Biochemist: What is the target, and where does the antibody sit on it?

Structural biologist: It is a LysR-type helix-turn-helix domain protein from an unclassified Candidatus Hydrogenedentes bacterium. The site is mostly helical, mixing charged and hydrophobic side chains. All structures and binding effects here are computed predictions, not measurements.

Biochemist: The target sequence is: MHLKVSVRIIDSKGRRVFGDGIAELLMLVEETGTIASAARSMNMAYSKAWKIIRNFERALGKKALHCEKGGRKKGSAILTPDAKRLLKTFISTRKNCISFVKKSEKSLLAYFKR

The starting Fv, numbered sequentially along each chain, is: VH: EVQLVESGGGVVQPGGSLRLSCAVSGFTDSTGSMHWVRQAPGKGLDWVSLITVILGRKYYADSVKGRFTISRDSSKNSLYLQMNSLRTEDTALYYCAKLIIKYTEDKNTREMIWGQGTMVTVSS VL: DIQMTQSPSSLSASVGDRVTITCRASQSVDYSLNWYQQKPGKAPKLLIYVASNLQSGVPSRFSGSGSGTDFTLTISSLQPEDFATYYCQQSYDYRYTFGPGTKVDIK

Here is the predicted structure of the unmutated complex.
């Protein structure tokens, strides 16, 4: 038995615009180089991955991905500086939340022991 | 400076089990998937398994699926590989590797850090 | 798993030579193809990621190209430190299959 922590960014209408799933999708795009590979890795439909990214971009007000221009390089999906900064802050915030909750885990879980 | 140190290798008989550990040291505010990659003596690289950072999704090579289990303990900053039903073809040097993706504006945003490896020998 | 092949399996070359190594996947991996260099007794080193992106600190004489099933690593002017084994590795399905390697030896 253990505590699970989930950090979410919610808009004024209560809709999720960022969280663990979106964060992992963006990291997988960076790791694999394409949205198709990232979606496949998450066992997610390609169209769903795009909807998630577009919804995030709308909330951010900026692009999260762009194609590299350079003539000899094909357009690959890479994170924009704005997306990278948000992702770094999110991962750090999530880590701190988990660390804080761990301090109380034994106390809370003790109520579920004999 | 991120460093990876593997341990837990040894000699076992076919059908035996071993648990490999990878201790991650050094401070980093970057993340990326963690991997096990093996190399038999005189042979090429053979990817074994990975675990993702946020959701902890686990992926395995077909040759080890059902026999090997990857796991992570974030409190100990460690990666593990539980190897069961070992076969002679599992004999290899096992590397732990971590993809480092720096979330900055710098041009160099990707790096793969490898450990020194731990040797697993499966022989009768 | 996606099968990866490399050609040639080994080659001998002189300093200054242009070296070309090819990699083929059993099915399309889009651009999700990496190249690694490994010297004896050392861990692998990432050279090229996502088909054609040069890793920081890697000399510009290294270049990668291709998409889908066919990929090429090129060393425009071989240097003494480039004698090593080179592996391609696909990351399309997050089961990171390596090619068998290409050994580059001194002639």
């Amino acid at each position: 038995m253990h505590l699970k922590v989930s950090v979410r960014i919610i808009d004024s209408k209560g809709r999720r615009v960022f969280g663990d799933g979106i964060a992992e999708l963006l990291m997988l795009v960076e790791e694999t180089g394409t949205i198709a590979s990232a979606a496949r890795s998450m066992n997610m439909a390609y169209s769903k991955a795009w909807k998630i990214i577009r919804n995030f971009e709308r909330a951010l007000g900026k692009k999260a991905l762009h194609c590299e221009k350079g003539g000899r390089k094909k357009g690959s999906a890479i994170l924009t500086p704005d997306a990278k900064r948000l992702l770094k802050t999110f991962i750090s915030t999530r880590k701190n939340c988990i660390s804080f909750v761990k301090k109380s885990e034994k106390s809370l879980l003790a109520y579920f022991k004999r | 400076e991120v460093q990876l140190v593997e341990s837990g290798g040894g000699v076992v008989q076919p059908g035996g089990s071993l648990r490999l550990s990878c201790a991650v040291s050094g401070f980093t505010d970057s993340t990326g998937s963690m991997h096990w990659v093996r190399q038999a003596p005189g042979k090429g690289l053979d990817w074994v398994s990975l675990i993702t950072v946020i959701l902890g999704r686990k992926y395995y090579a077909d040759s080890v699926k059902g026999r090997f289990t990857i796991s992570r303990d974030s409190s100990k900053n460690s990666l593990y590989l539980q190897m069961n039903s070992l076969r002679t073809e599992d004999t290899a040097l096992y590397y732990c590797a971590k993809l480092i993706i720096k979330y900055t504006e710098d041009k160099n945003t990707r790096e793969m850090i490898w450990g020194q490896g731990t040797m697993v020998t499966v022989s009768s | 798993d996606i099968q990866m092949t490399q050609s040639p399996s080994s080659l001998s070359a002189s300093v200054g030579d242009r070296v070309t190594i090819t990699c083929r996947a059993s099915q399309s991996v889009d651009y999700s193809l990496n190249w690694y260099q490994q010297k004896p007794g050392k861990a692998p080193k990432l050279l090229i990621y996502v088909a054609s992106n040069l890793q920081s600190g890697v000399p510009s004489r290294f270049s990668g190209s291709g998409s889908g099933t066919d990929f090429t690593l090129t060393i425009s002017s071989l240097q003494p430190e480039d004698f090593a084994t080179y592996y391609c590795q696909q990351s399309y399905d997050y089961r990171y299959t390596f090619g068998p390697g290409t050994k580059v030896d001194i002639k």

How should heavy-chain Y59F + light-chain S91G rank against the start in predicted binding?

Structural biologist: Level with it. Heavy-chain Tyr59, in CDR-H2, hydrogen-bonds to the target's Ser41 backbone, which Phe cannot do without a hydroxyl. Light-chain position 91 only grazes the target either way. That bond seems dispensable.

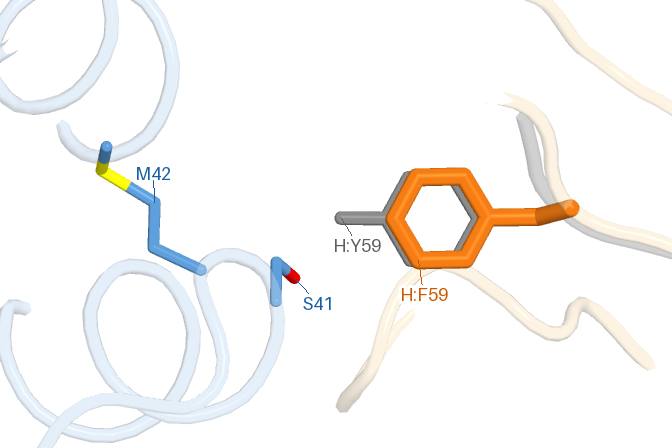
Heavy-chain Y59F beside target Ser41 and Met42, with the old side chain gray, the new orange and target residues blue. In every panel, a dashed line is a polar contact in that particular model; some don't hold up in repeat predictions, and the text doesn't count them.

Biochemist: Does heavy-chain Y59K + T104V weaken or strengthen the modelled grip?

Structural biologist: Neither appreciably. Lys also gives up the bond to target Ser41, suggesting that even the ring is optional. Heavy-chain position 104, in CDR-H3, has no lasting contact before or after.

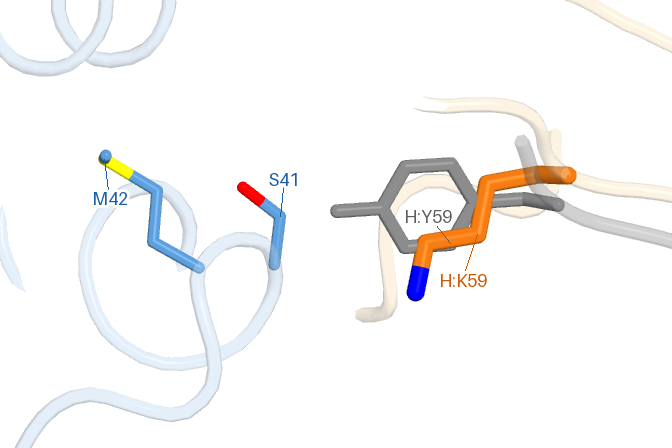
Heavy-chain Y59K near target Ser41 and Met42.

Biochemist: Does predicted binding survive heavy-chain L99Y + T104Q intact?

Structural biologist: Yes, intact. In CDR-H3, Tyr99 keeps leucine's contact with target Glu31 and adds a hydrogen bond to the Glu30 backbone, while heavy-chain Gln104 stays unengaged. Light-chain bonds to target Ser37 and Glu31 disappear, perhaps offsetting the gain.

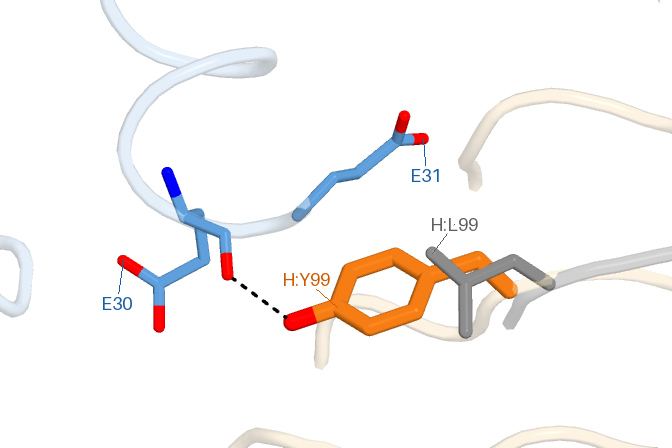
Heavy-chain L99Y with target Glu30 and Glu31.

Biochemist: What affinity change is expected for heavy-chain L55R + light-chain Y92F?

Structural biologist: A decrease from the start, still the best design so far. Both residues keep their packing, but heavy-chain position 55 loses its backbone hydrogen bond to target Glu24, and light-chain position 92 its backbone bond to target Ser37. Arginine forms no salt bridge despite the nearby acids.

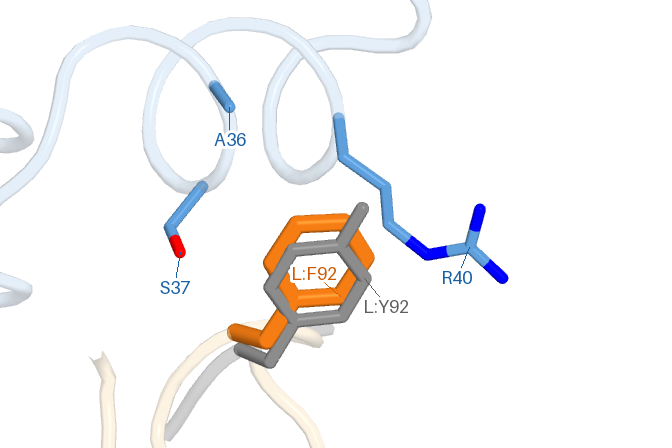
Light-chain Y92F against target Ala36, Ser37 and Arg40.

Biochemist: True or false: heavy-chain I54L + Y103K changes predicted binding very little.

Structural biologist: False; it deteriorates, and the pose shifts. Heavy-chain Leu54 lacks isoleucine's backbone bonds to target Glu24 and Arg94. Heavy-chain Tyr103 lies against target Lys84, Leu87 and Lys88, whereas Lys retains only Lys84. Altered branching could spoil the first fit, and positive charge among lysines the second.

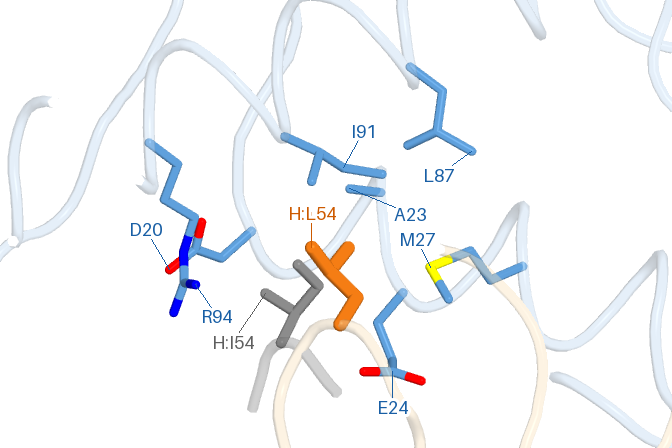
Heavy-chain I54L among target Asp20, Ala23, Glu24, Met27, Leu87, Ile91 and Arg94.

Biochemist: Where does heavy-chain Y103F + light-chain Y94Q rank against the start?

Structural biologist: Far above it in predicted binding, becoming the best design so far. Heavy-chain Phe103 leaves target Lys88 and reaches Met27, Glu30 and Leu79, keeping Lys84 and Leu87. Losing the hydroxyl plausibly suits this largely hydrophobic patch. Light-chain Gln94 keeps tyrosine's packing on target Leu28 and Ser41 but drops its Glu31 and Thr32 contacts. Neither substitution can be credited alone.

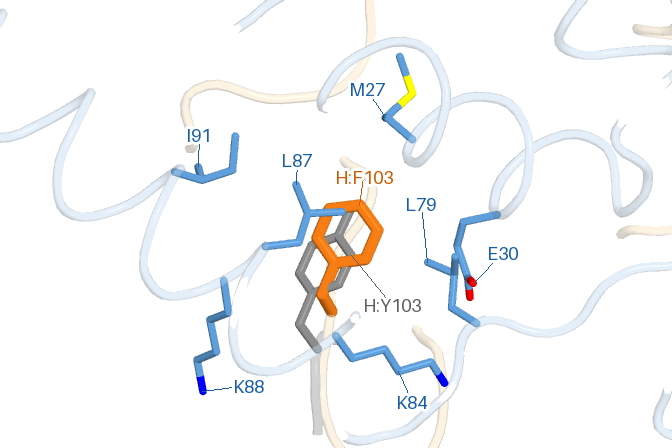
Heavy-chain Y103F amid target Met27, Glu30, Leu79, Lys84, Leu87, Lys88 and Ile91.

Biochemist: Building on that design, does heavy-chain R57N + light-chain Q94M loosen or tighten the predicted grip?

Structural biologist: It loosens it greatly. Heavy-chain Arg57 lies against target Met42 and hydrogen-bonds to its backbone; Asn is probably too short for either. Light-chain Met94 packs much as Gln does, but heavy-chain Phe103 slips off target Glu30 and Leu79.

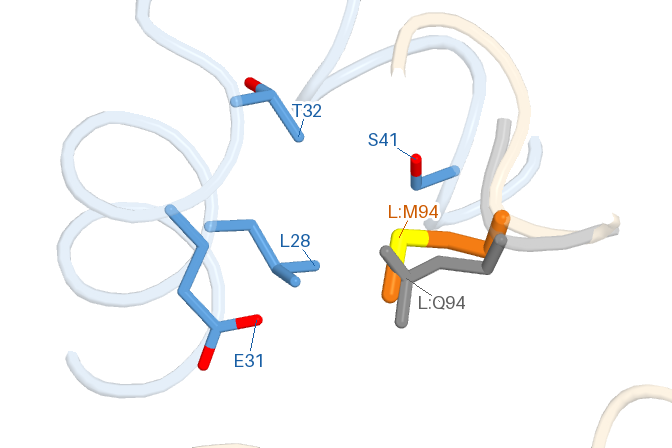
Light-chain Q94M near target Leu28, Glu31, Thr32 and Ser41.

Biochemist: Does modelled binding hold up under heavy-chain T28S + N108S?

Structural biologist: No, it weakens. Heavy-chain Ser108 gains a hydrogen bond to target Glu30, where Asn had no stable contact. However, heavy-chain Ser28, in CDR-H1, loses threonine's backbone bond to target Lys95, and heavy-chain Ile101 leaves Glu30. The losses apparently outweigh the gain.

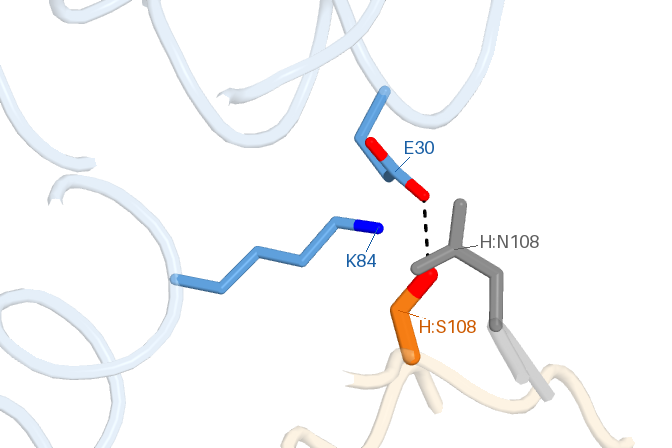
Heavy-chain N108S with target Glu30 and Lys84.

Biochemist: What should heavy-chain I101S + light-chain S32T do to affinity?

Structural biologist: A large decrease is predicted, with a shifted pose. Heavy-chain Ile101 covers target Met27, Glu30 and Glu31; the smaller Ser hydrogen-bonds to Glu30 but abandons the others. Light-chain Thr32 trades serine's bonds to target Thr32 and Ser37 for packing on Thr34. Either loss could matter.

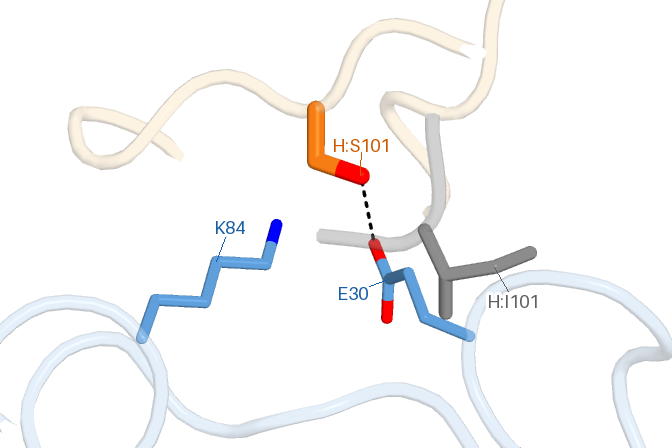
Heavy-chain I101S near target Glu30 and Lys84, with the old binder laid onto the new pose.

Biochemist: True or false: light-chain Q94W + Y96H hardly alters computed binding.

Structural biologist: False; it worsens. In CDR-L3, Trp94 loses glutamine's packing on target Leu28 and only brushes Arg40 and Ser41. Light-chain His96 loses tyrosine's hydrogen bond to target Glu31, probably for lack of reach.

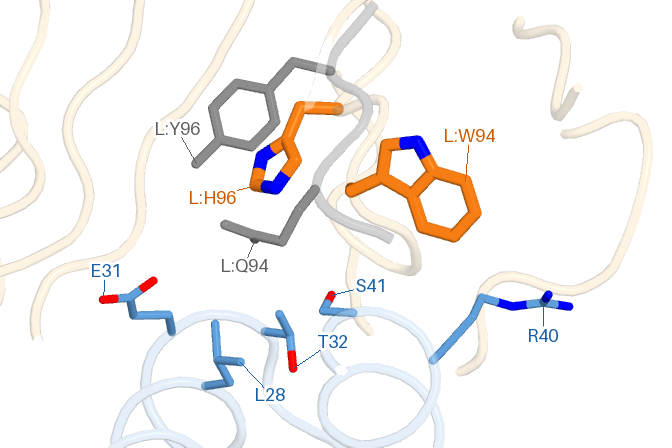
Light-chain Q94W + Y96H near target Leu28, Glu31, Thr32, Arg40 and Ser41.

Biochemist: How does heavy-chain T31S + light-chain D30L rank against the best design so far?

Structural biologist: Above it in predicted binding, so both carry forward. Heavy-chain Ser31 keeps threonine's contact with target Ile91. In CDR-L1, Asp30 only skims the target, whereas Leu rests on target Thr34, and light-chain Tyr31 gains Thr34 and Ser76. Heavy-chain Arg110 also gains a salt bridge to target Glu30. A nonpolar side chain may settle CDR-L1, though its effect is not isolated.

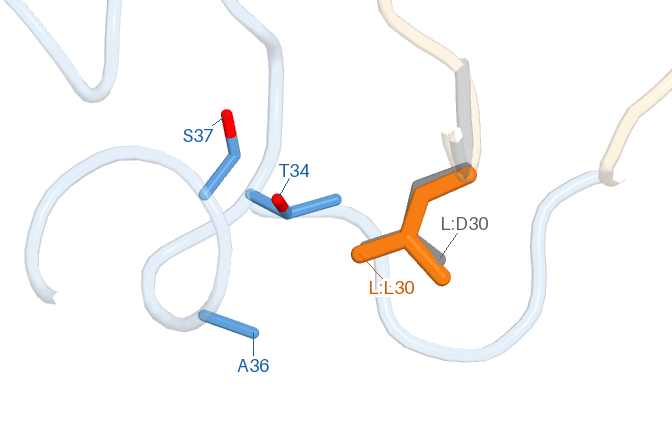
Light-chain D30L beside target Thr34, Ala36 and Ser37.

Biochemist: Does heavy-chain R57L + T104W strengthen or weaken that design's predicted hold?

Structural biologist: It weakens it. Heavy-chain Leu57 cannot make arginine's bond to the target's Met42 backbone. Heavy-chain Thr104 now has a backbone bond to target Lys84, which Trp exchanges for packing on Lys88. Both designs lacking heavy-chain Arg57 suffer, hinting that it matters, although each carries another substitution.

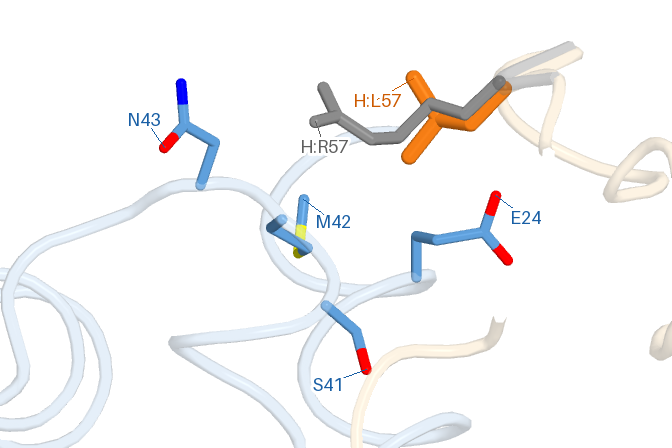
Heavy-chain R57L near target Glu24, Ser41, Met42 and Asn43.

Biochemist: Does predicted binding come through heavy-chain D29Y + light-chain S91F unharmed?

Structural biologist: No, it declines. Heavy-chain position 29 stays marginal, while light-chain Phe91 presses on target Glu31 and Thr32, which Ser only grazes. The salt bridge from heavy-chain Arg110 to target Glu30 disappears. Since Gly is tolerated here, the ring may be too bulky.

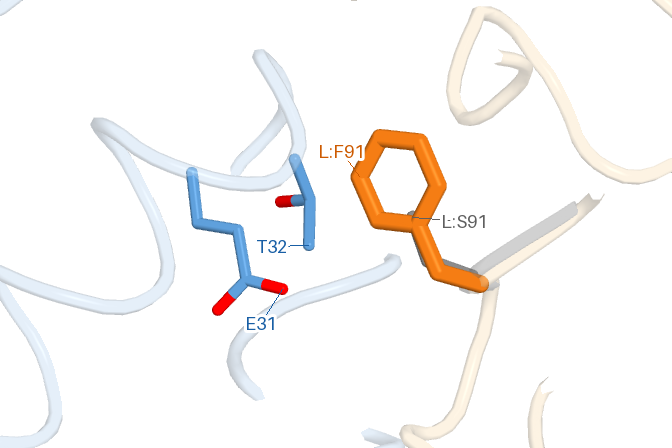
Light-chain S91F against target Glu31 and Thr32.

Biochemist: What is the expected affinity change for heavy-chain F27E + light-chain L30W?

Structural biologist: None to speak of, so neither is kept. Heavy-chain Glu27 forms a salt bridge with target Lys95, which Phe hardly reaches. Light-chain Trp30 extends beyond target Thr34 to Ala36 and Gly75. Lost contacts with target Ile91 and Lys73 may cancel these additions.

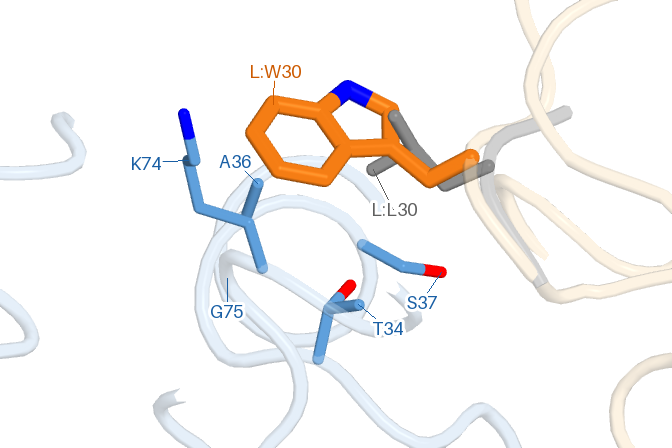
Light-chain L30W with target Thr34, Ala36, Ser37, Lys74 and Gly75.

Biochemist: True or false: light-chain Q94M + Y96R leaves predicted binding much the same.

Structural biologist: False; it drops. In the best design so far, both original residues hydrogen-bond to target Glu31. Met cannot, though Arg forms a salt bridge there. The heavy chain also loses packing on target Ile91 and its salt bridge to Glu30, so charge pairing apparently fails to compensate.

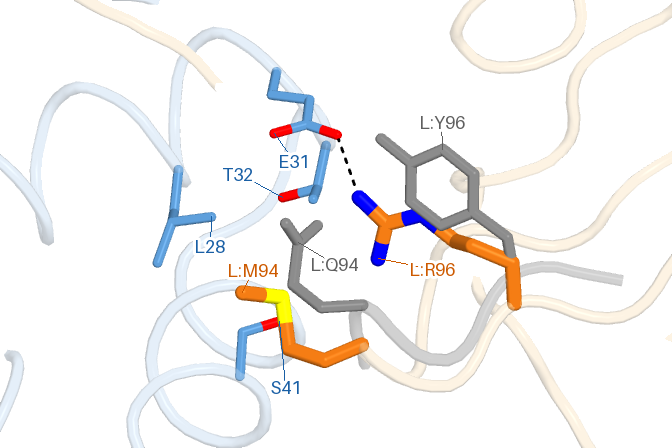
Light-chain Q94M + Y96R near target Leu28, Glu31, Thr32 and Ser41.

Biochemist: Where does heavy-chain L55D + light-chain D93K rank in predicted binding?

Structural biologist: Far below the best design so far, in a different pose. Heavy-chain Leu55 lies against target Asp20, Gly21 and Glu24, while Asp ends up at Ser37 and Arg40. Light-chain Asp93 sits near target Arg40, while Lys ends up on Ile78. Both would face like charges in the old pose, which may explain the move.

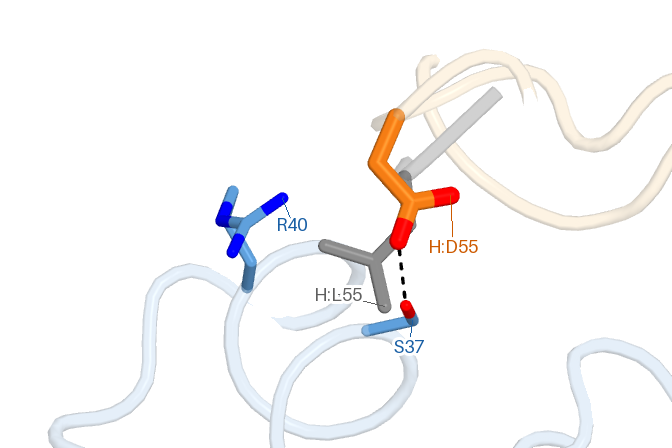
Heavy-chain L55D with target Ser37 and Arg40, the old binder laid onto the new pose.

Biochemist: Which design is best overall?

Structural biologist: Heavy-chain T31S + Y103F with light-chain D30L + Y94Q, predicted to bind far better than the start, with a confidently modelled interface. Its sequence is: VH: EVQLVESGGGVVQPGGSLRLSCAVSGFTDSSGSMHWVRQAPGKGLDWVSLITVILGRKYYADSVKGRFTISRDSSKNSLYLQMNSLRTEDTALYYCAKLIIKFTEDKNTREMIWGQGTMVTVSS VL: DIQMTQSPSSLSASVGDRVTITCRASQSVLYSLNWYQQKPGKAPKLLIYVASNLQSGVPSRFSGSGSGTDFTLTISSLQPEDFATYYCQQSYDQRYTFGPGTKVDIK

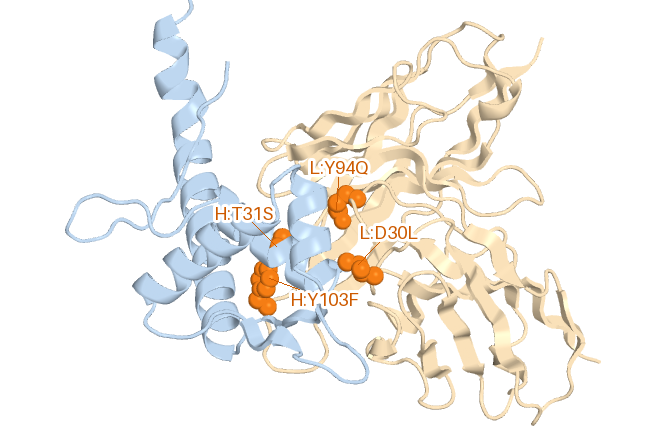
The whole final complex, target pale blue and binder pale orange, with side chains that differ from the start as orange spheres.

Biochemist: What does this target want from a binder?

Structural biologist: With the caveat that substitutions come in pairs, the predictions favor hydrophobic heavy-chain residues: Ile54 and Leu55 around target Asp20 and Glu24, Ile101 over Met27, and Phe103 against Met27, Leu79 and Leu87. Light-chain position 30 suits Leu or Trp on target Thr34.

They also favor hydrogen-bond donors: heavy-chain Arg57 for the target's Met42 backbone, light-chain Ser32 for the target's Thr32 backbone, and light-chain Gln94 and Tyr96 for target Glu31, with heavy-chain Arg110 pairing with target Glu30. Heavy-chain position 59 is permissive.

They disfavor charge at heavy-chain positions 55 and 103, shortening heavy-chain 57 or 101, and bulky rings at light-chain 91 or 94. An added salt bridge or hydrogen bond seems to offer little when established contacts are lost.